The target is an acyl-CoA thioesterase from Bacillaceae, possibly one domain of a longer protein. Enzymes of this family hydrolyse acyl-CoA thioesters, releasing coenzyme A and a free acid.

Target sequence: MGKSSIRGNEYQTKVNFGDCDPAGIVFYPNFYRWMDQSTHHYFTALGHPTSHLVMKEKIGMPIVEAKCQFHSPLLFDDIVTIHSTIIEMKNKVFTINHDFYKDGKKVAGGYEVRVWCDMSSENMKAVTIPNDIRNAINHTESLV

The binder is a minibinder of 75 residues.

Starting binder sequence: MEEIEFRPRSQEDVVARAAEIVFEDNPGVSPFTLTIRFRRGMVYVELTTDDDHDDADPDARVYRRRFRFPEWFLR

The site on the target combines three kinds of surface. A helical stretch offers Tyr28, Pro29, Asn30, Tyr32, Arg33 and Asp36. A strand running from Val64 to Phe70 presents an exposed edge. Loops contribute Phe27, Pro62, Ile63, Asn123 and Met124. The site is therefore largely aromatic and greasy, with a few charges at its margins.

The starting binder meets it with two elements. Its first helix places Gln11, Glu12, Val15, Ala19, Glu20 and Phe23 against the target's helical and loop residues. Its first strand, Phe32 to Phe38, pairs backbone to backbone with the target's strand at Val64, Ala66, Cys68 and Phe70, and Pro31 sits just ahead of it against the target's Tyr28 and Phe70.

Structures and outcomes here are computed, not measured: each effect was inferred by comparing how a structure prediction model scored the interfaces. In each round, substitutions were made in the best design so far, called the reference, and a variant replaced it only if it was predicted to be better.

**Round 1: F23L/F32M**

This round replaced two binder phenylalanines, Phe23 on the helix with leucine and Phe32 at the start of the strand with methionine. Scored against the reference, the double variant was judged equivalent in predicted binding, so the starting design stayed in place. Phe23 had lain against the target's Tyr28 and Pro29, and Leu23 kept both contacts. Phe32 had touched Gln69 with its side chain while its backbone paired with Phe70; Met32 kept the pairing but lost the Gln69 contact. The binder's Glu20 also lost Pro29. One hydrophobic side chain replaced another at both positions, which probably explains why so little changed.

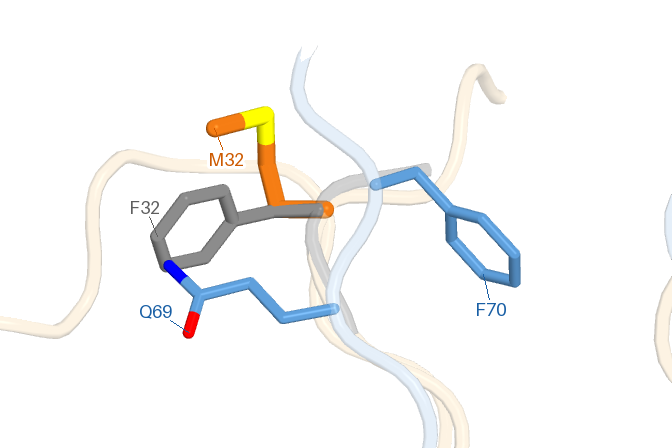
F32M on the binder, with the old side chain in gray, the new one in orange, and the target's Gln69 and Phe70 in blue. In every panel, a dashed line is a polar contact in that particular model; the text counts only contacts that most of the models share.

**Round 2: A16M/T33S**

Here Ala16, on the helix, became methionine, and Thr33, on the strand, became serine. Against the reference, the pair came out with better predicted binding, and it became the new reference. Ala16 had only grazed the target's Pro29, whereas Met16 reached Pro29, Asn30 and Arg33. Thr33 had rested on Lys67 and Gln69, and the smaller Ser33 kept only Gln69. The binder's Leu34 gained a contact with Phe70. The longer, flexible methionine plausibly helped by covering more of the target's helix, but the two substitutions were made together, so the gain cannot be assigned to either.

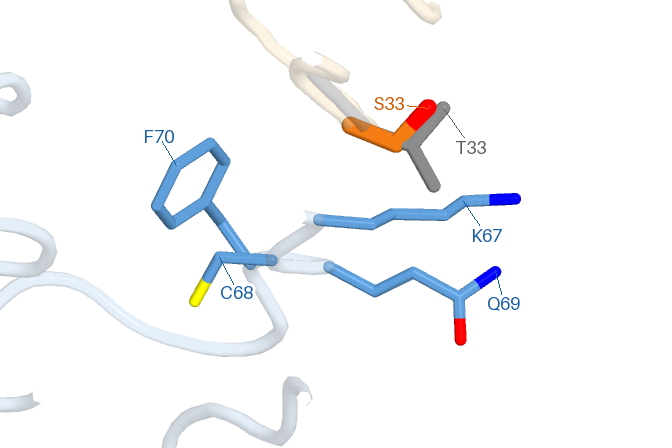
T33S on the binder strand, beside the target's Lys67, Cys68, Gln69 and Phe70.

**Round 3: P31Y/L34D**

The next variant exchanged Pro31 for tyrosine and Leu34, in the middle of the strand, for aspartate. With the reference as baseline, it was predicted to lower affinity for the target severely, and it was dropped. In the reference, Pro31 lay against the target's Tyr28 and Phe70. Leu34 packed on Tyr32 and Phe70, while its backbone bonded to Tyr32 and paired with Cys68. The model could not place the variant with any confidence, so its new contacts cannot be read. A likely contributor is the negative charge of aspartate, put where a greasy side chain had met two aromatic rings, though the change at Pro31 may share the blame.

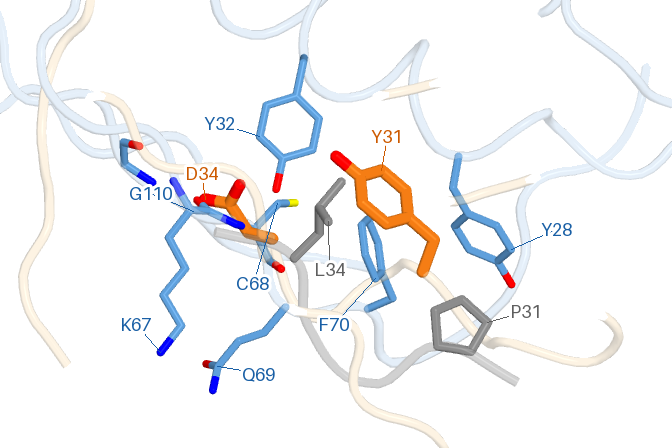
P31Y and L34D, with the variant laid onto the earlier design's pose, near the target's Tyr28, Tyr32, Lys67, Cys68, Gln69, Phe70, Gly110 and Tyr111.

**Round 4: V15G**

This single substitution cut Val15, on the helix, back to glycine. The modelled interface was judged plausibly as stable as before, and the reference was unchanged. Val15 had packed on the target's Tyr32; Gly15, with no side chain to offer, made no lasting contact. Around it, Phe23 picked up Phe27, while Met16 let go of Asn30 and Phe38 let go of Val64. Removing a small hydrophobic side chain might be expected to cost something, yet no cost was predicted. The valine contact seems to contribute little by itself, and the contacts do not show why.

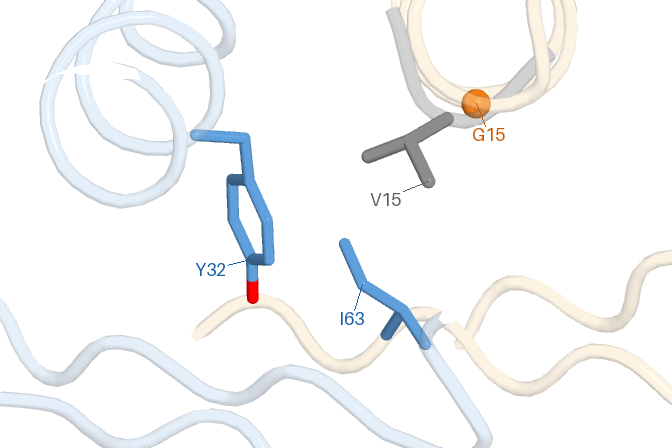
V15G on the binder helix, with the target's Tyr32 and Ile63.

**Round 5: T35W/I36E**

Two neighbours on the strand were changed together, Thr35 to tryptophan and Ile36 to glutamate. Carrying them, the binder was predicted to form a far weaker interaction with the target than the reference does, and the variant was set aside. Thr35 had rested on the target's Lys67. Ile36 had packed on Tyr32, with its backbone paired to Ala66. No trustworthy pose emerged for the variant, so what replaced these contacts is unknown. Glutamate brings a charge to a spot where isoleucine had met an aromatic ring, a probable source of trouble, but the bulky tryptophan next door could equally be responsible.

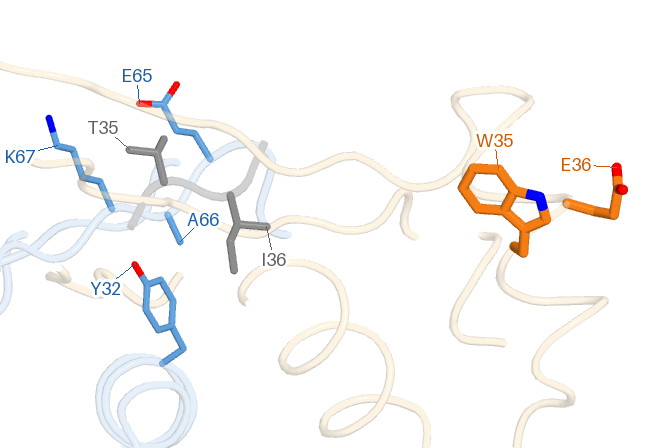
T35W and I36E, with the variant laid onto the earlier design's pose, near the target's Tyr32, Glu65, Ala66 and Lys67.

**Round 6: A19I**

Ala19, on the face of the helix that meets the target, became isoleucine. Scored against the reference, the variant was judged the better binder by prediction, and it was carried forward as the new reference. Ala19 had touched only Pro29. Ile19 kept that contact and added Tyr32. Elsewhere, Ile36 gained Ala66, while Phe23 lost Pro29 and Leu34 lost Phe70. With only one substitution made, the predicted gain belongs to it. The likely reason is simple: a larger hydrophobic side chain covers more of a greasy patch formed by a proline and a tyrosine.

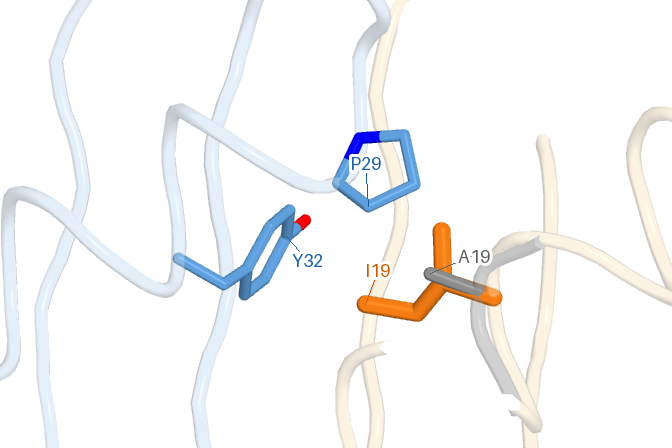
A19I on the binder helix, facing the target's Pro29 and Tyr32.

**Round 7: V22L/F32L**

This variant lengthened Val22, on the helix, to leucine and replaced Phe32 with leucine. Compared with the reference, it was predicted to bind worse, and the reference stood. Neither residue at position 22 held a steady contact with the target, and the backbone pairing of residue 32 with Phe70 was the same before and after. The differences lay elsewhere: Met16 lost Asn30 and Arg33, and Ile36 lost Ala66, while Leu34 gained Phe70. The weakened grip of Met16 fits the poorer prediction, but the contacts do not reveal which substitution caused it.

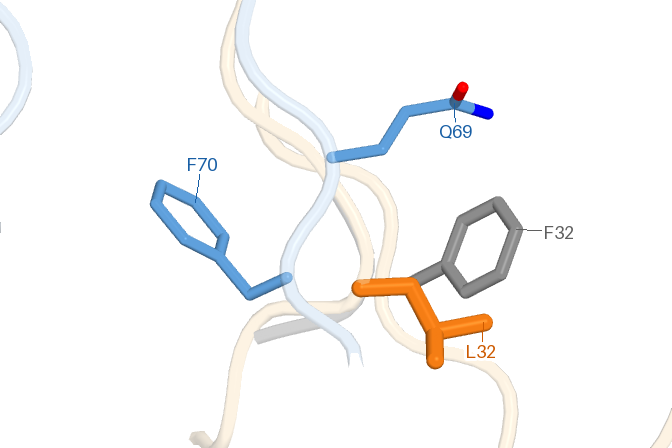
F32L at the start of the binder strand, with the target's Gln69 and Phe70.

**Round 8: L34I/L74V**

Leu34 was exchanged for isoleucine, and Leu74, in a loop near the end of the chain, for valine. With the reference as baseline, predicted affinity for the target held steady, and nothing was carried forward. Ile34 kept the backbone bond to Tyr32, the pairing with Cys68 and the packing on Tyr32, and it added Phe70. Leu74 had only brushed Met124, and the shorter Val74 did not reach it steadily. Phe32 gained Gln69 and Ile36 lost Ala66. Leucine and isoleucine are alike in size and greasiness, which probably accounts for the even result.

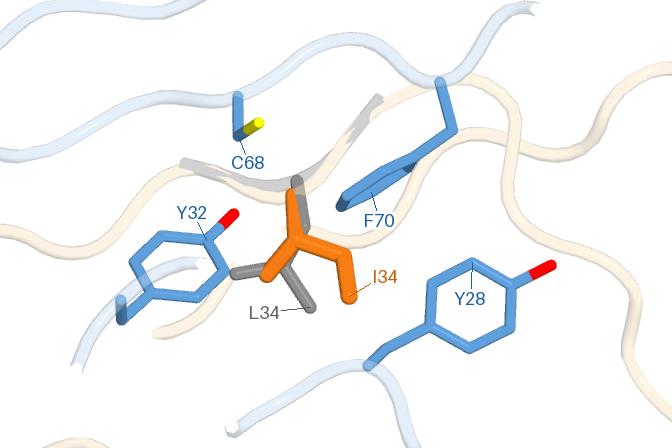
L34I on the binder strand, among the target's Tyr28, Tyr32, Cys68 and Phe70.

**Round 9: L34I**

The same exchange at position 34 was then made alone, with Leu74 left as it was. The modelled interface was again plausibly as stable as before, and the reference did not change. The contacts matched those of the previous variant: Ile34 kept Tyr32 and Cys68 and added Phe70, Phe32 gained Gln69, and Ile36 lost Ala66. This suggests that position 34 accepts either branched or unbranched hydrophobic shapes of this size, and that the extra touch on Phe70 was worth little in the prediction.

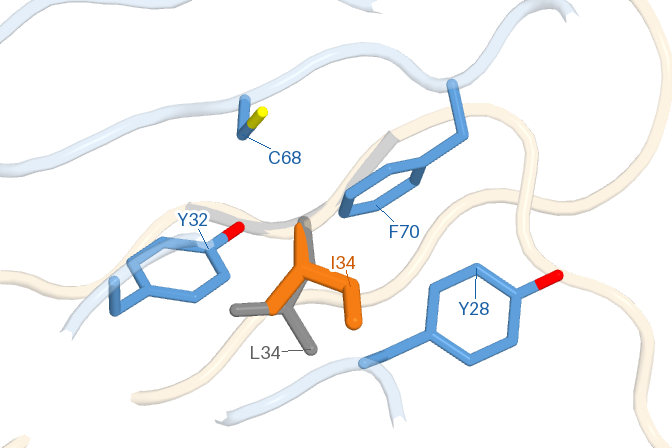
L34I as a single substitution, with the target's Tyr28, Tyr32, Cys68 and Phe70.

**Round 10: I19M**

Position 19 was revisited, with the isoleucine of the reference replaced by methionine. Carrying it, the binder was predicted to interact with the target more weakly than the reference, which was kept. Ile19 had packed on both Pro29 and Tyr32; Met19 held only Pro29. Phe23 regained Pro29 and Leu34 regained Phe70, but Thr35 lost Glu65. Both side chains are hydrophobic, so greasiness alone does not settle the matter. The lost contact with the aromatic Tyr32 is the plausible reason.

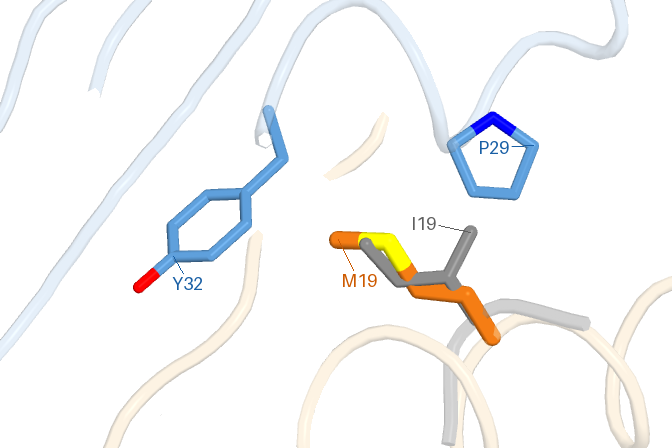
I19M on the binder helix, with the target's Pro29 and Tyr32.

**Round 11: L34E/R75G**

Leu34 became glutamate, and Arg75, the last residue of the chain, became glycine. Scored against the reference, the variant was judged far worse in predicted binding and was rejected. Yet the listed contacts at position 34 survived: Glu34 still bonded to Tyr32 through its backbone, paired with Cys68 and lay against Tyr32, and it also touched Phe70. Residue 75 was marginal throughout, brushing Asn123 as arginine and Met124 as glycine. The likeliest problem is the charge of glutamate held against aromatic rings, which a contact count would not reveal.

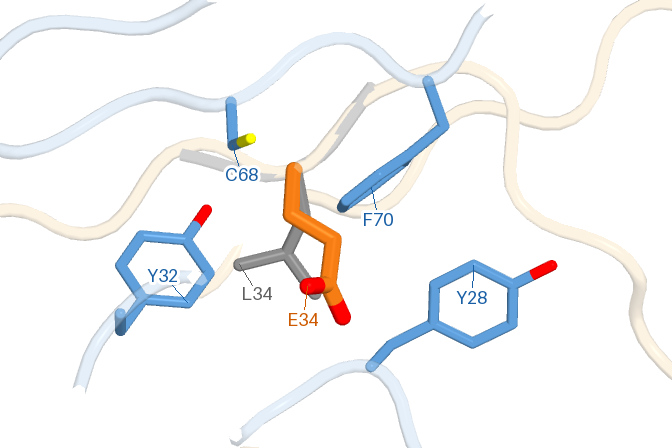
L34E on the binder strand, with the target's Tyr28, Tyr32, Cys68 and Phe70.

**Round 12: F32Y/L74Y**

Two tyrosines were introduced, one for Phe32 and one for Leu74. Against the reference, the variant came out level in predicted binding, and the reference remained. Tyr32 of the binder kept its backbone pairing with Phe70 and gained a hydrogen bond to Gln69, a polar partner that phenylalanine cannot use in this way. Tyr74 packed on Met124, which Leu74 had only grazed. Neither addition registered as a gain, perhaps because both positions lie towards the margin of the contact area.

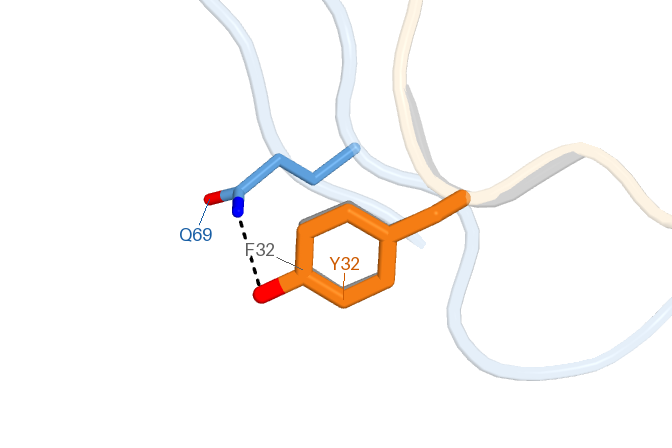
F32Y on the binder, beside the target's Gln69.

**Round 13: F32L**

Phe32 was replaced by leucine, this time with Val22 untouched. With the reference as baseline, predicted affinity was unchanged, and the reference stayed. The backbone pairing with Phe70 was the only listed contact of residue 32 before and after, which fits the even result. Since this substitution alone cost nothing, the poorer prediction for V22L/F32L probably depended on V22L, either by itself or in combination.

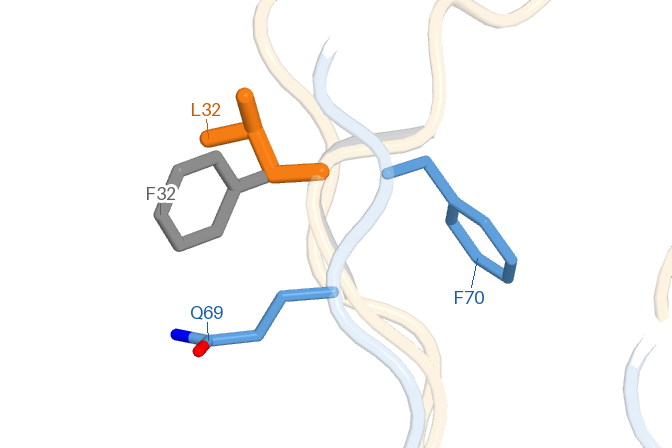
F32L as a single substitution, with the target's Gln69 and Phe70.

**Round 14: F32L/L34I**

Two strand exchanges already seen separately were now combined. The interface was modelled as plausibly no more and no less stable than before, so the reference was retained. Leu32 kept its backbone pairing with Phe70. Ile34 kept its bonds to Tyr32 and Cys68 and its packing on Tyr32, and added Phe70, while Ile36 lost Ala66. Both changes swap one hydrophobic residue for another, and together they appear as neutral as they were apart.

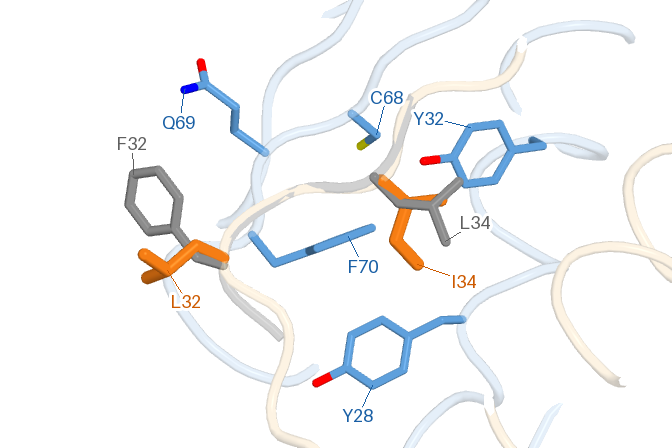
F32L and L34I on the binder strand, with the target's Tyr28, Tyr32, Cys68, Gln69 and Phe70.

**Round 15: E20S/R37I**

This variant removed two charges from the binder, turning Glu20 on the helix into serine and Arg37 on the strand into isoleucine. Its predicted interaction with the target matched that of the reference, which was not replaced. Ser20 still touched Phe27, and Ile37 still lay against Glu65, although Thr35 lost its own contact with Glu65. Arginine opposite glutamate looks like a favorable pairing of charges, but in the reference the two were merely in contact, with no salt bridge listed. That may be why losing the charge had no visible price.

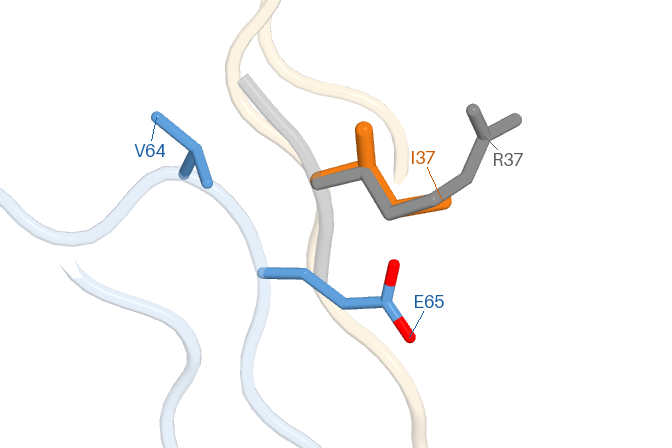
R37I on the binder strand, with the target's Val64 and Glu65.

**Round 16: F32Y/F73D**

Phe32 again became tyrosine, now alongside Phe73, in the loop near the chain's end, as aspartate. Scored against the reference, the variant was judged equivalent in predicted binding, and the reference was kept. Tyr32 of the binder again bonded to Gln69 and paired with Phe70. Phe73 had only skimmed Met124, and Asp73 made no steady contact. Glu12 lost Arg33. An acidic residue was probably tolerated at position 73 because so little of the interface rested there.

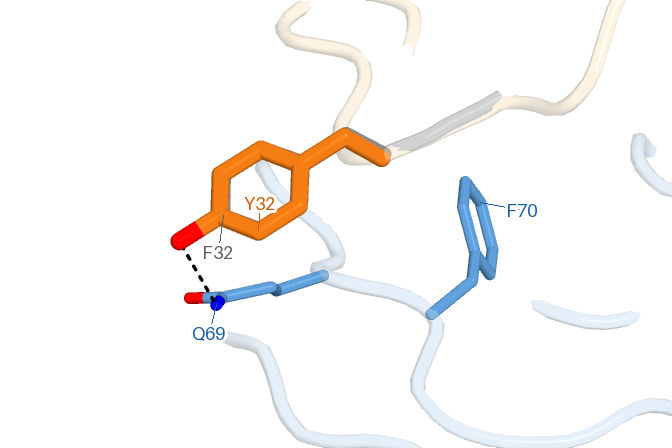
F32Y on the binder, with the target's Gln69 and Phe70.

**The final design**

The best design overall carries A16M, T33S and A19I, and its predicted binding is far better than that of the starting binder. The model is confident of its interface.

Final binder sequence: MEEIEFRPRSQEDVVMRAIEIVFEDNPGVSPFSLTIRFRRGMVYVELTTDDDHDDADPDARVYRRRFRFPEWFLR

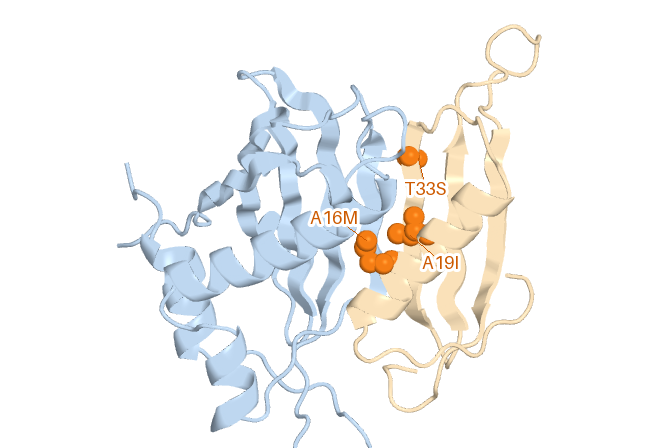
The whole final complex, with the target in pale blue, the binder in pale orange, and the side chains that differ from the start as orange spheres.

**What this target wants from a binder**

The predictions favor a helix that covers the target's Pro29 and Tyr32 with well-fitted hydrophobic side chains. Position 19 is the clearest case: isoleucine was preferred to both alanine and methionine, each tested alone. Methionine at position 16 is also favored, reaching Pro29, Asn30 and Arg33, although it arrived together with T33S and its own share is unproven. Valine at position 15 appears dispensable.

On the strand, the backbone pairing with the target's Val64 to Phe70 runs through the whole interface. Position 34 calls for a hydrophobic side chain against Tyr32, and leucine and isoleucine serve equally well. Acidic residues there are best avoided: aspartate and glutamate each accompanied a severe predicted loss, though each came with a second substitution. Glutamate at position 36 carries a similar warning, clouded by the tryptophan beside it. Position 32 is forgiving, since leucine was neutral alone and tyrosine and methionine were neutral in pairs.

Position 22 makes no steady contact, yet enlarging it is a doubtful move. The loop near the chain's end seems to matter little, and new contacts there brought no predicted gain. The broader lesson is that the number of contacts is a poor guide by itself. What the predictions reward is a hydrophobic side chain of the right shape against the target's proline and tyrosine, with charge kept away from the aromatic center.